# Reshaping a nanobody against a Nocardia DUF397 protein

The target was a small DUF397 domain-containing protein from Nocardia, or possibly one domain of it. The binding site centered on an acidic, partly hydrophobic loop, flanked by helical and strand residues. The binder was a 125-residue nanobody. All structures and binding effects here are a prediction model's presumably reasonable guesses, and none was measured.

Target sequence: MRSKWFKSSFSGSEHTCVEVRFAGDLVLVRDSKYLRDASNDPAAQPVIEVAAELWQVFLDLATGVEQGVFDGVPSVEVKGDGRVVLRAEDGTVLAYTSGEWDAFIAGIRSAEFCLVA

Starting nanobody: QVQLQESGGGLVQAGGSLRLSCAASGRTDIIKAMGWFRQAPGKEREFVAAIIIRYGIIKYVDSVKGRFTISRDNSKNTVYLEMNSLKPEDTAVYYCGAGVFYRRGITRESAYDYWGQGTQVTVSS

Modelled complex:
């Protein structure tokens, strides 16, 4: 079980990315770009939480295997320019470039973000 | 496009058991979720239990947890509600709903697009 923040192996080491952390009954998602602005408070970094039992639903929404909106799962919106916006039920928003998202999708398809029992 | 038929209601003594069935017909391939609701006289329709078919995600209203079990058959065209330890306050018409889109608020009537005509459950004290 990965207890530290990690990213897709398809993300470059110097690139901003989707970061994920497995935290017991929760999976946490954040945006590494937030800390590139030195004026941002690290203690206020937005984090989307997904119950571990719902994590596969989110992965299916992210890859397009499923569509729609589920209780307890952030929505995934692909903008016309390829940017992707995640919106949690509590109003937390994470926005990603197409490159960041493509690397995340490649990681999902390579089974890098599966929860193993 | 989707028709739902409930069955299995009846009169039972408090502490007894009943099994409700909801048979779906028509375009059953589009059904994403099925739920049970109930309506007692003079009250609004109340959520009881639901299942999201693809993921087997199940939700119950607190008042029935541990007593009621939602399940489905191998064909996935019929959903059941096993009701154990029945109480007089469980007396209601029980309705089956089918949702064909994934929506927030699976405990709300608005998440369901098709409804059965209901089956009466009466629990005597």
């Amino acid at each position: 079980m990965r207890s530290k923040w990690f990213k897709s192996s398809f993300s470059g080491s110097e690139h901003t990315c989707v970061e994920v952390r497995f935290a017991g009954d929760l999976v946490l998602v954040r945006d590494s770009k937030y800390l590139r602005d030195a004026s941002n408070d690290p203690a206020a970094q937005p984090v989307i939480e997904v119950a571990a039992e719902l994590w596969q639903v989110f992965l299916d929404l992210a890859t397009g295997v499923e569509q729609g909106v589920f209780d307890g799962v952030p929505s995934v919106e692909v903008k016309g320019d390829g940017r992707v916006v995640l919106r949690a039920e509590d109003g937390t928003v994470l926005a990603y470039t197409s490159g960041e998202w493509d690397a995340f999708i490649a990681g999902i398809r390579s089974a890098e973000f599966c929860l193993v029992a | 496009q989707v028709q739902l038929q409930e069955s299995g209601g009846g009169l039972v003594q408090a502490g007894g058991s009943l099994r409700l069935s909801c048979a779906a017909s028509g375009r059953t391939d589009i059904i994403k979720a099925m739920g049970w609701f109930r309506q007692a006289p003079g009250k609004e329709r109340e959520f009881v239990a639901a299942i999201i078919i693809r993921y087997g995600i199940i939700k119950y209203v607190d008042s029935v947890k541990g007593r009621f079990t939602i399940s489905r058959d191998n064909s996935k065209n019929t959903v059941y509600l096993e009701m154990n330890s029945l109480k007089p306050e469980d007396t209601a018409v029980y309705y089956c709903g089918a949702g064909v889109f994934y929506r927030r608020g699976i405990t709300r009537e608005s998440a369901y697009d098709y409804w059965g005509q209901g089956t009466q459950v009466t629990v005597s004290s």

Numbering runs sequentially along each chain and follows no antibody scheme. At the start, the nanobody's CDR2 loop lay against target Leu54, Val57, Asp60, Glu66 and Phe70, while CDR3 followed the target loop from Glu66 to Asp71 and reached Glu89. Each mutant carried one nanobody substitution and was compared with its parent, the best design up to that point.

## Tyrosine 102 to arginine

Tyr102, in CDR3, hydrogen-bonded to target Glu66 and rested against both that residue and Phe70. Changing it to arginine likely disfavored complex formation, and strongly. The model could not place the mutant reliably. A positive charge might seem a natural partner for Glu66, but the long, flexible side chain perhaps fitted poorly so close to the target loop.

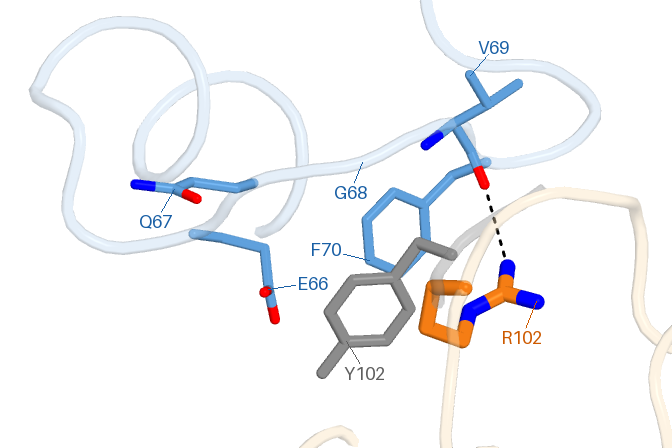
Tyrosine 102 to arginine beside target Glu66 and Phe70, with the old side chain gray, the new one orange and target residues blue. Each close-up shows one of several predicted models, with close polar atoms joined by dashes; only those that persist from model to model count as bonds in the text.

## Tyrosine 55 to arginine

In CDR2, Tyr55 lay against target Val57, Asp60 and Phe70, and hydrogen-bonded to Asp60. With arginine there, the predicted grip was far looser than before. No dependable binding pose emerged. Arginine can pair with aspartate, but it probably made a poor replacement for a ring lying on two hydrophobic side chains.

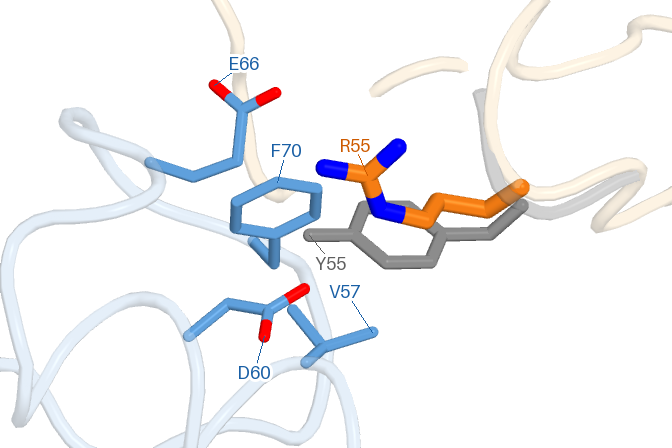
Tyrosine 55 to arginine, laid onto the earlier design's pose near target Val57, Asp60 and Phe70.

## Alanine 33 to leucine

Ala33, in CDR1, had no lasting contact with the target. For leucine at this position, the model expected binding to rise, and the mutant became the parent. Leu33 made no steady contact either, so the interface did not explain the gain. The larger side chain may have supported the binding loops from within the nanobody.

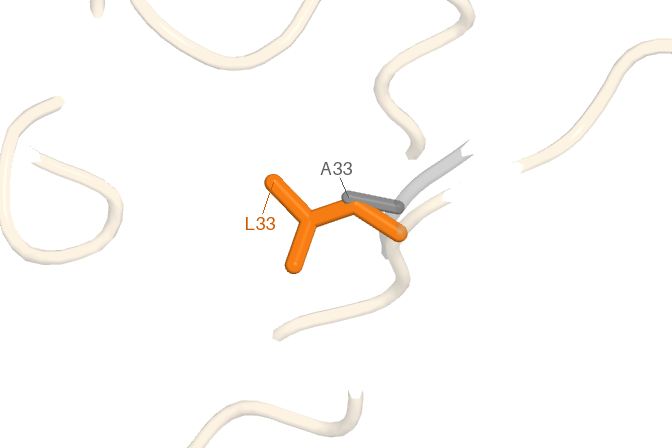
Alanine 33 to leucine, with no target residue near enough to draw.

## Tyrosine 102 to serine

In the Leu33 parent, Tyr102 touched target Glu66, Gly68 and Phe70, hydrogen-bonded to Glu66 and formed a backbone-to-backbone hydrogen bond with Val69. The serine mutant looked, in prediction, like a much worse binder than its parent.

Ser102 still touched Gly68 and Phe70 and gained a hydrogen bond to the Gln67 backbone, but it lost the bonds to Glu66 and Val69. Nearby, nanobody Arg54 gave up its packing on Glu66 and a salt bridge to Asp60, though it bonded to the Val65 backbone and Tyr55 bonded to Glu66. Serine was perhaps too short to hold Glu66 while keeping CDR3 aligned with the target loop.

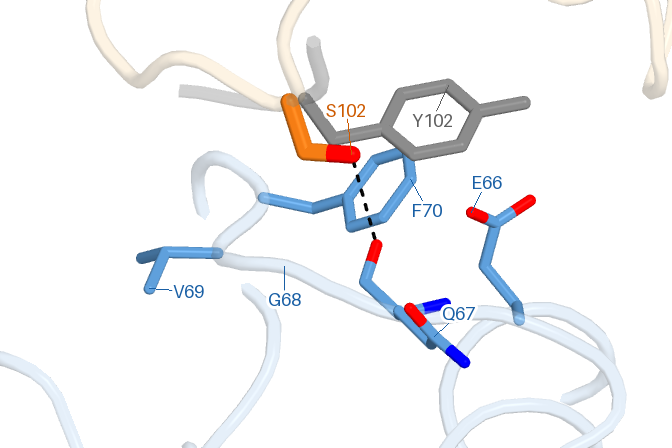
Tyrosine 102 to serine against the target stretch from Glu66 to Phe70.

## Isoleucine 52 to methionine

Ile52, in CDR2, sat against the ring of target Phe70. Methionine likely left complex formation about unchanged, and it was not kept. Met52 made the same contact, although nanobody Arg54 stopped packing against Glu66. Either hydrophobic side chain seemed able to cover this part of the ring.

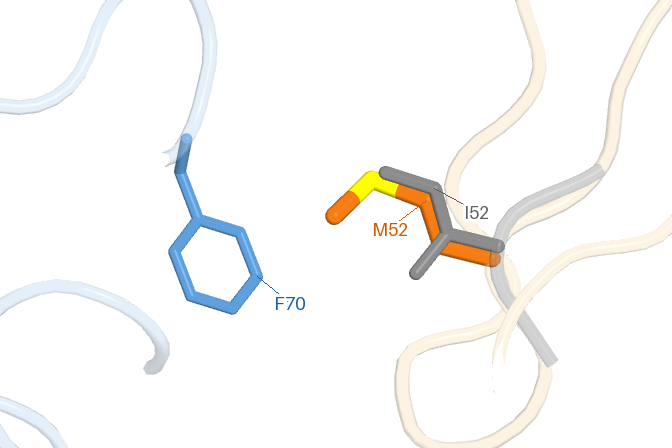
Isoleucine 52 to methionine next to target Phe70.

## Tyrosine 55 to serine

Tyr55 combined packing on target Val57 and Phe70 with its hydrogen bond to Asp60. The serine mutant's modelled grip was much weaker than the parent's, and its position on the target was uncertain. Serine retains a hydroxyl, but so close to the backbone that it presumably could not reach Asp60, and it offers little hydrophobic surface.

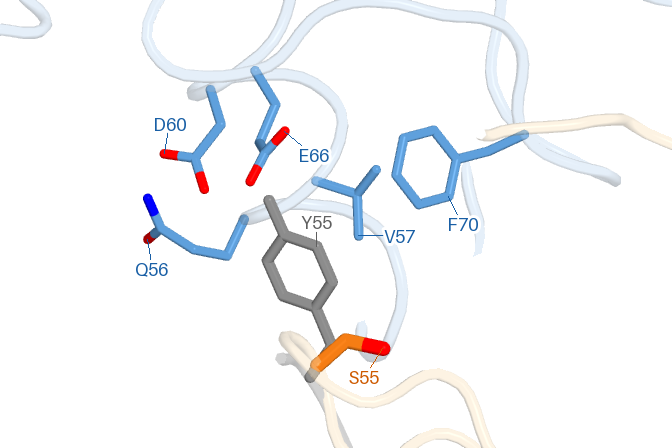
Tyrosine 55 to serine, overlaid on the earlier design's pose beside target Val57, Asp60 and Phe70.

## Glycine 105 to aspartate

Gly105, in CDR3, used its backbone to hydrogen-bond to target Asp71. For aspartate here, the model expected binding to fall. The backbone bond survived, but the new carboxylate sat close to that of Asp71. Repulsion between the two negative charges was the likely cost.

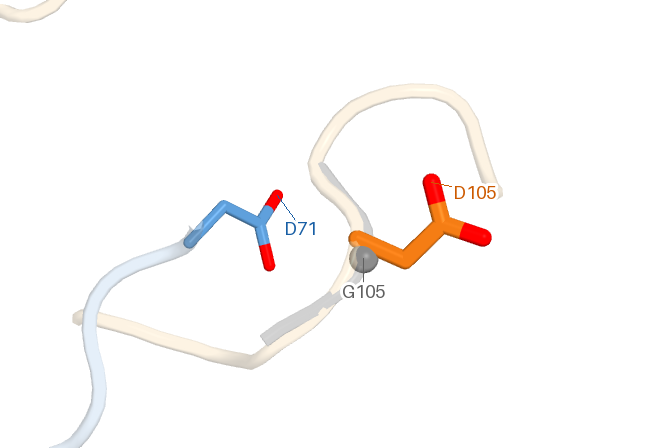
Glycine 105 to aspartate beside target Asp71.

## Methionine 34 to valine

Met34, in CDR1, did not touch the target consistently. The valine mutant looked like neither a better nor a worse predicted binder, so the parent stayed. Val34 also remained out of the interface. Nanobody Arg54 again lost its packing against Glu66, apparently with little consequence.

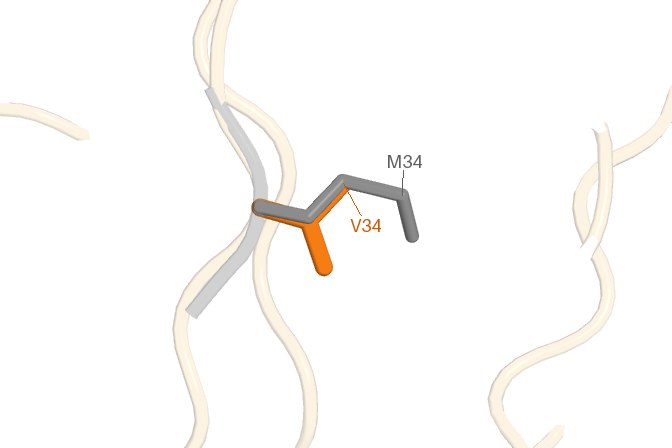
Methionine 34 to valine, with no target residue close enough to show.

## Tyrosine 55 to alanine

Tyr55 spanned target Val57, Asp60 and Phe70. Trimming it to alanine likely disfavored complex formation by a wide margin. The model found no convincing arrangement for the pair. A methyl group cannot hydrogen-bond and would probably leave most of this patch uncovered.

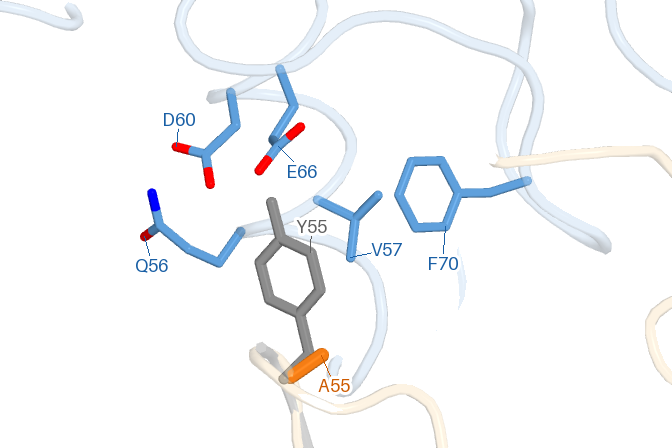
Tyrosine 55 to alanine, placed on the earlier design's pose near target Val57, Asp60 and Phe70.

## Tyrosine 102 to lysine

The parent's Tyr102 lay along target Glu66, Gly68 and Phe70, with hydrogen bonds to Glu66 and the Val69 backbone. With lysine, the computed hold on the target was far looser. As with arginine, no reliable pose was found, suggesting that a long, positive side chain did not suit this spot despite the neighboring glutamate.

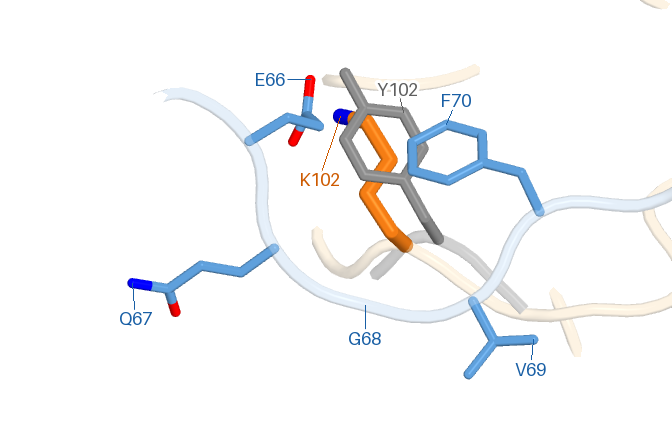
Tyrosine 102 to lysine alongside target Glu66, Gly68 and Phe70.

## Tyrosine 55 to lysine

Tyr55 offered its hydroxyl to target Asp60 and its ring to Val57 and Phe70. For lysine, the model expected binding to drop sharply, and it could not dock the mutant with confidence. Any attraction to Asp60 apparently failed to make up for losing the broad, rigid ring.

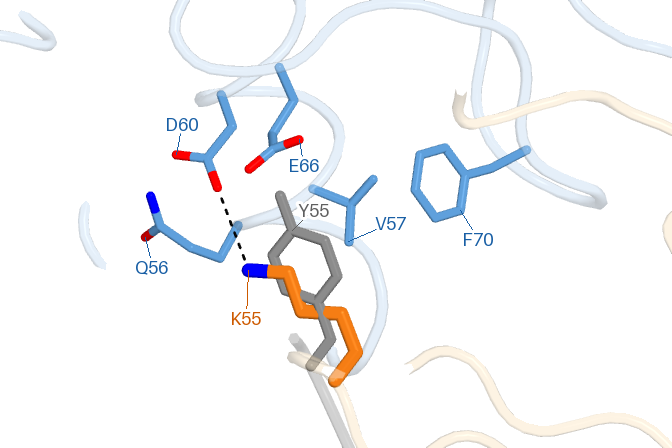
Tyrosine 55 to lysine near target Val57, Asp60 and Phe70.

## Tyrosine 55 to methionine

Two of Tyr55's target partners, Val57 and Phe70, were hydrophobic, while Asp60 was charged. The methionine mutant was predicted to be a far poorer binder than the parent. Its pose, too, was unresolved. Hydrophobicity alone seemed insufficient, though these substitutions could not separate the value of tyrosine's ring from that of its hydrogen bond.

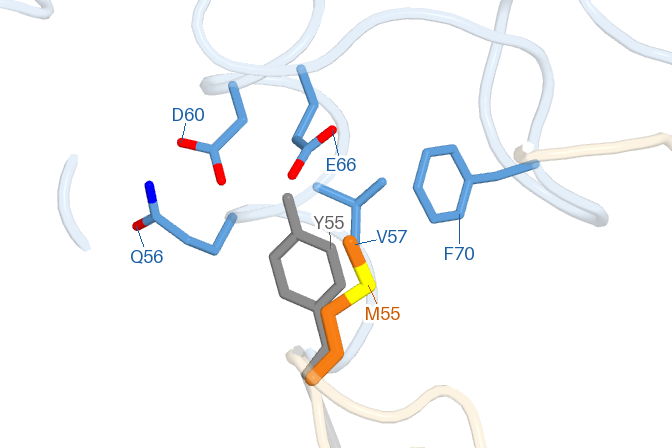
Tyrosine 55 to methionine, superimposed on the earlier design's pose by target Val57, Asp60 and Phe70.

## Glycine 99 to alanine

Gly99, early in CDR3, had no steady partner on the target. Alanine likely favored complex formation, and it joined Leu33 in the parent. Ala99 gained no lasting contact, and nanobody Ile57 even lost its packing on target Leu54, so the contacts did not account for the result. Alanine restricts the backbone more than glycine does, which may have steadied CDR3 in its binding shape.

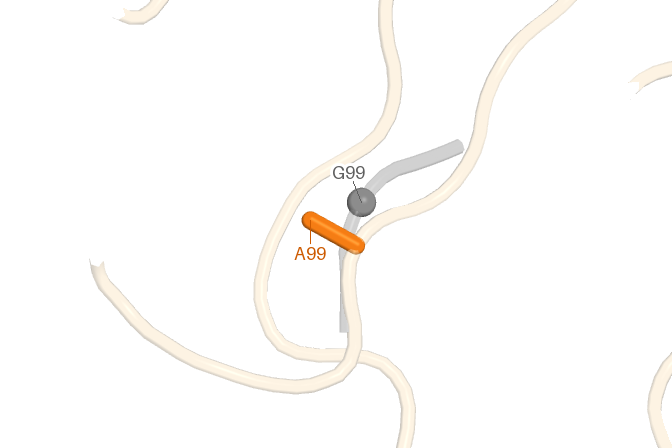
Glycine 99 to alanine, with no target residue within drawing range.

## Tyrosine 102 to asparagine

In the parent carrying Leu33 and Ala99, Tyr102 touched target Glu66 and Phe70 and kept its backbone bond with Val69, but no longer hydrogen-bonded to Glu66. The asparagine mutant's predicted grip was tighter than before, and the substitution was carried forward.

Asn102 hydrogen-bonded to Glu66 and the Gln67 backbone, lay against Gly68 and Phe70, and preserved the Val69 bond. Nanobody Arg54 traded its Asp60 salt bridge and Glu66 packing for a bond to the Val65 backbone, while Tyr55 settled against Glu66 and Arg104 against Phe70.

Serine had shifted Arg54 similarly and also reached Gln67, but had lost the Glu66 and Val69 bonds. Asparagine's compact, neutral amide may have had just the reach to satisfy all three partners. Serine was tried without Ala99, however, so the comparison was imperfect.

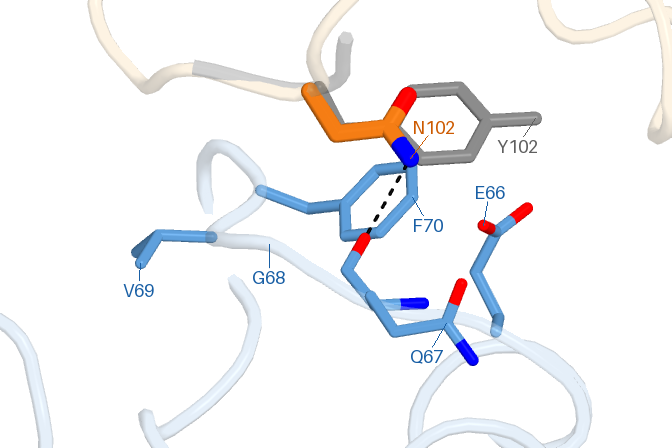
Tyrosine 102 to asparagine among target Glu66, Gln67, Gly68, Val69 and Phe70.

## Arginine 54 to glutamate

Arg54, in CDR2, now formed a salt bridge with target Glu66 and a hydrogen bond to the Val65 backbone. For glutamate, the model expected binding to fall steeply. Glu54 only grazed Glu66, and both bonds were gone. The reversal probably turned attraction into repulsion, and a carboxylate cannot donate a hydrogen bond as arginine does.

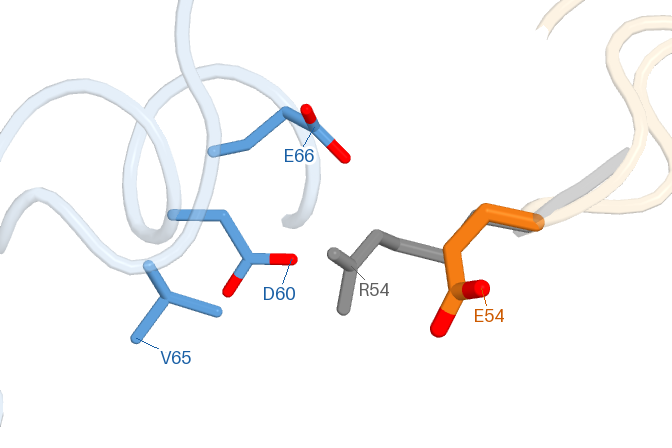
Arginine 54 to glutamate near target Asp60, Val65 and Glu66.

## What this target wants from a binder

The best design combined alanine 33 to leucine, glycine 99 to alanine and tyrosine 102 to asparagine. It was predicted to bind far better than the starting nanobody, with a confidently modelled interface.

Final nanobody: QVQLQESGGGLVQAGGSLRLSCAASGRTDIIKLMGWFRQAPGKEREFVAAIIIRYGIIKYVDSVKGRFTISRDNSKNTVYLEMNSLKPEDTAVYYCGAAVFNRRGITRESAYDYWGQGTQVTVSS

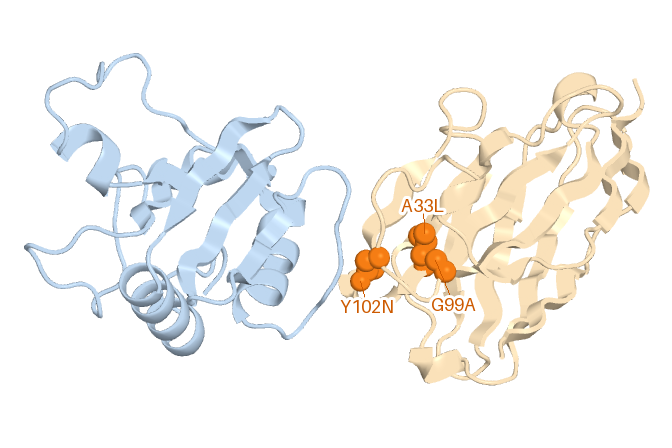
The final complex, with the target pale blue, the nanobody pale orange and side chains that differ from the start as orange spheres.

The predictions favored tyrosine at nanobody position 55, covering target Val57 and Phe70 while bonding to Asp60. Beside it, either isoleucine or methionine at 52 served against Phe70. Target Glu66 was met by salt bridges from nanobody Arg54 and Lys32 and a hydrogen bond from Asn102, the best of the side chains tried at that position.

CDR3 held the target loop largely through backbone hydrogen bonds, from positions 102 to 104 to Val69 and from 105 and 106 to Asp71. Nanobody Arg104 added a salt bridge to Glu89, although it, like Lys32, was never varied. Away from direct contact, the model preferred leucine at 33 and alanine at 99, possibly for supporting the loops.

The predictions argued against negative charge at 54 or 105, where it faced target carboxylates, against serine at 102, and against small or flexible replacements for Tyr55. They also disfavored arginine and lysine at both 55 and 102: even on this acidic surface, a positive charge seemed useful only where the side chain also fitted.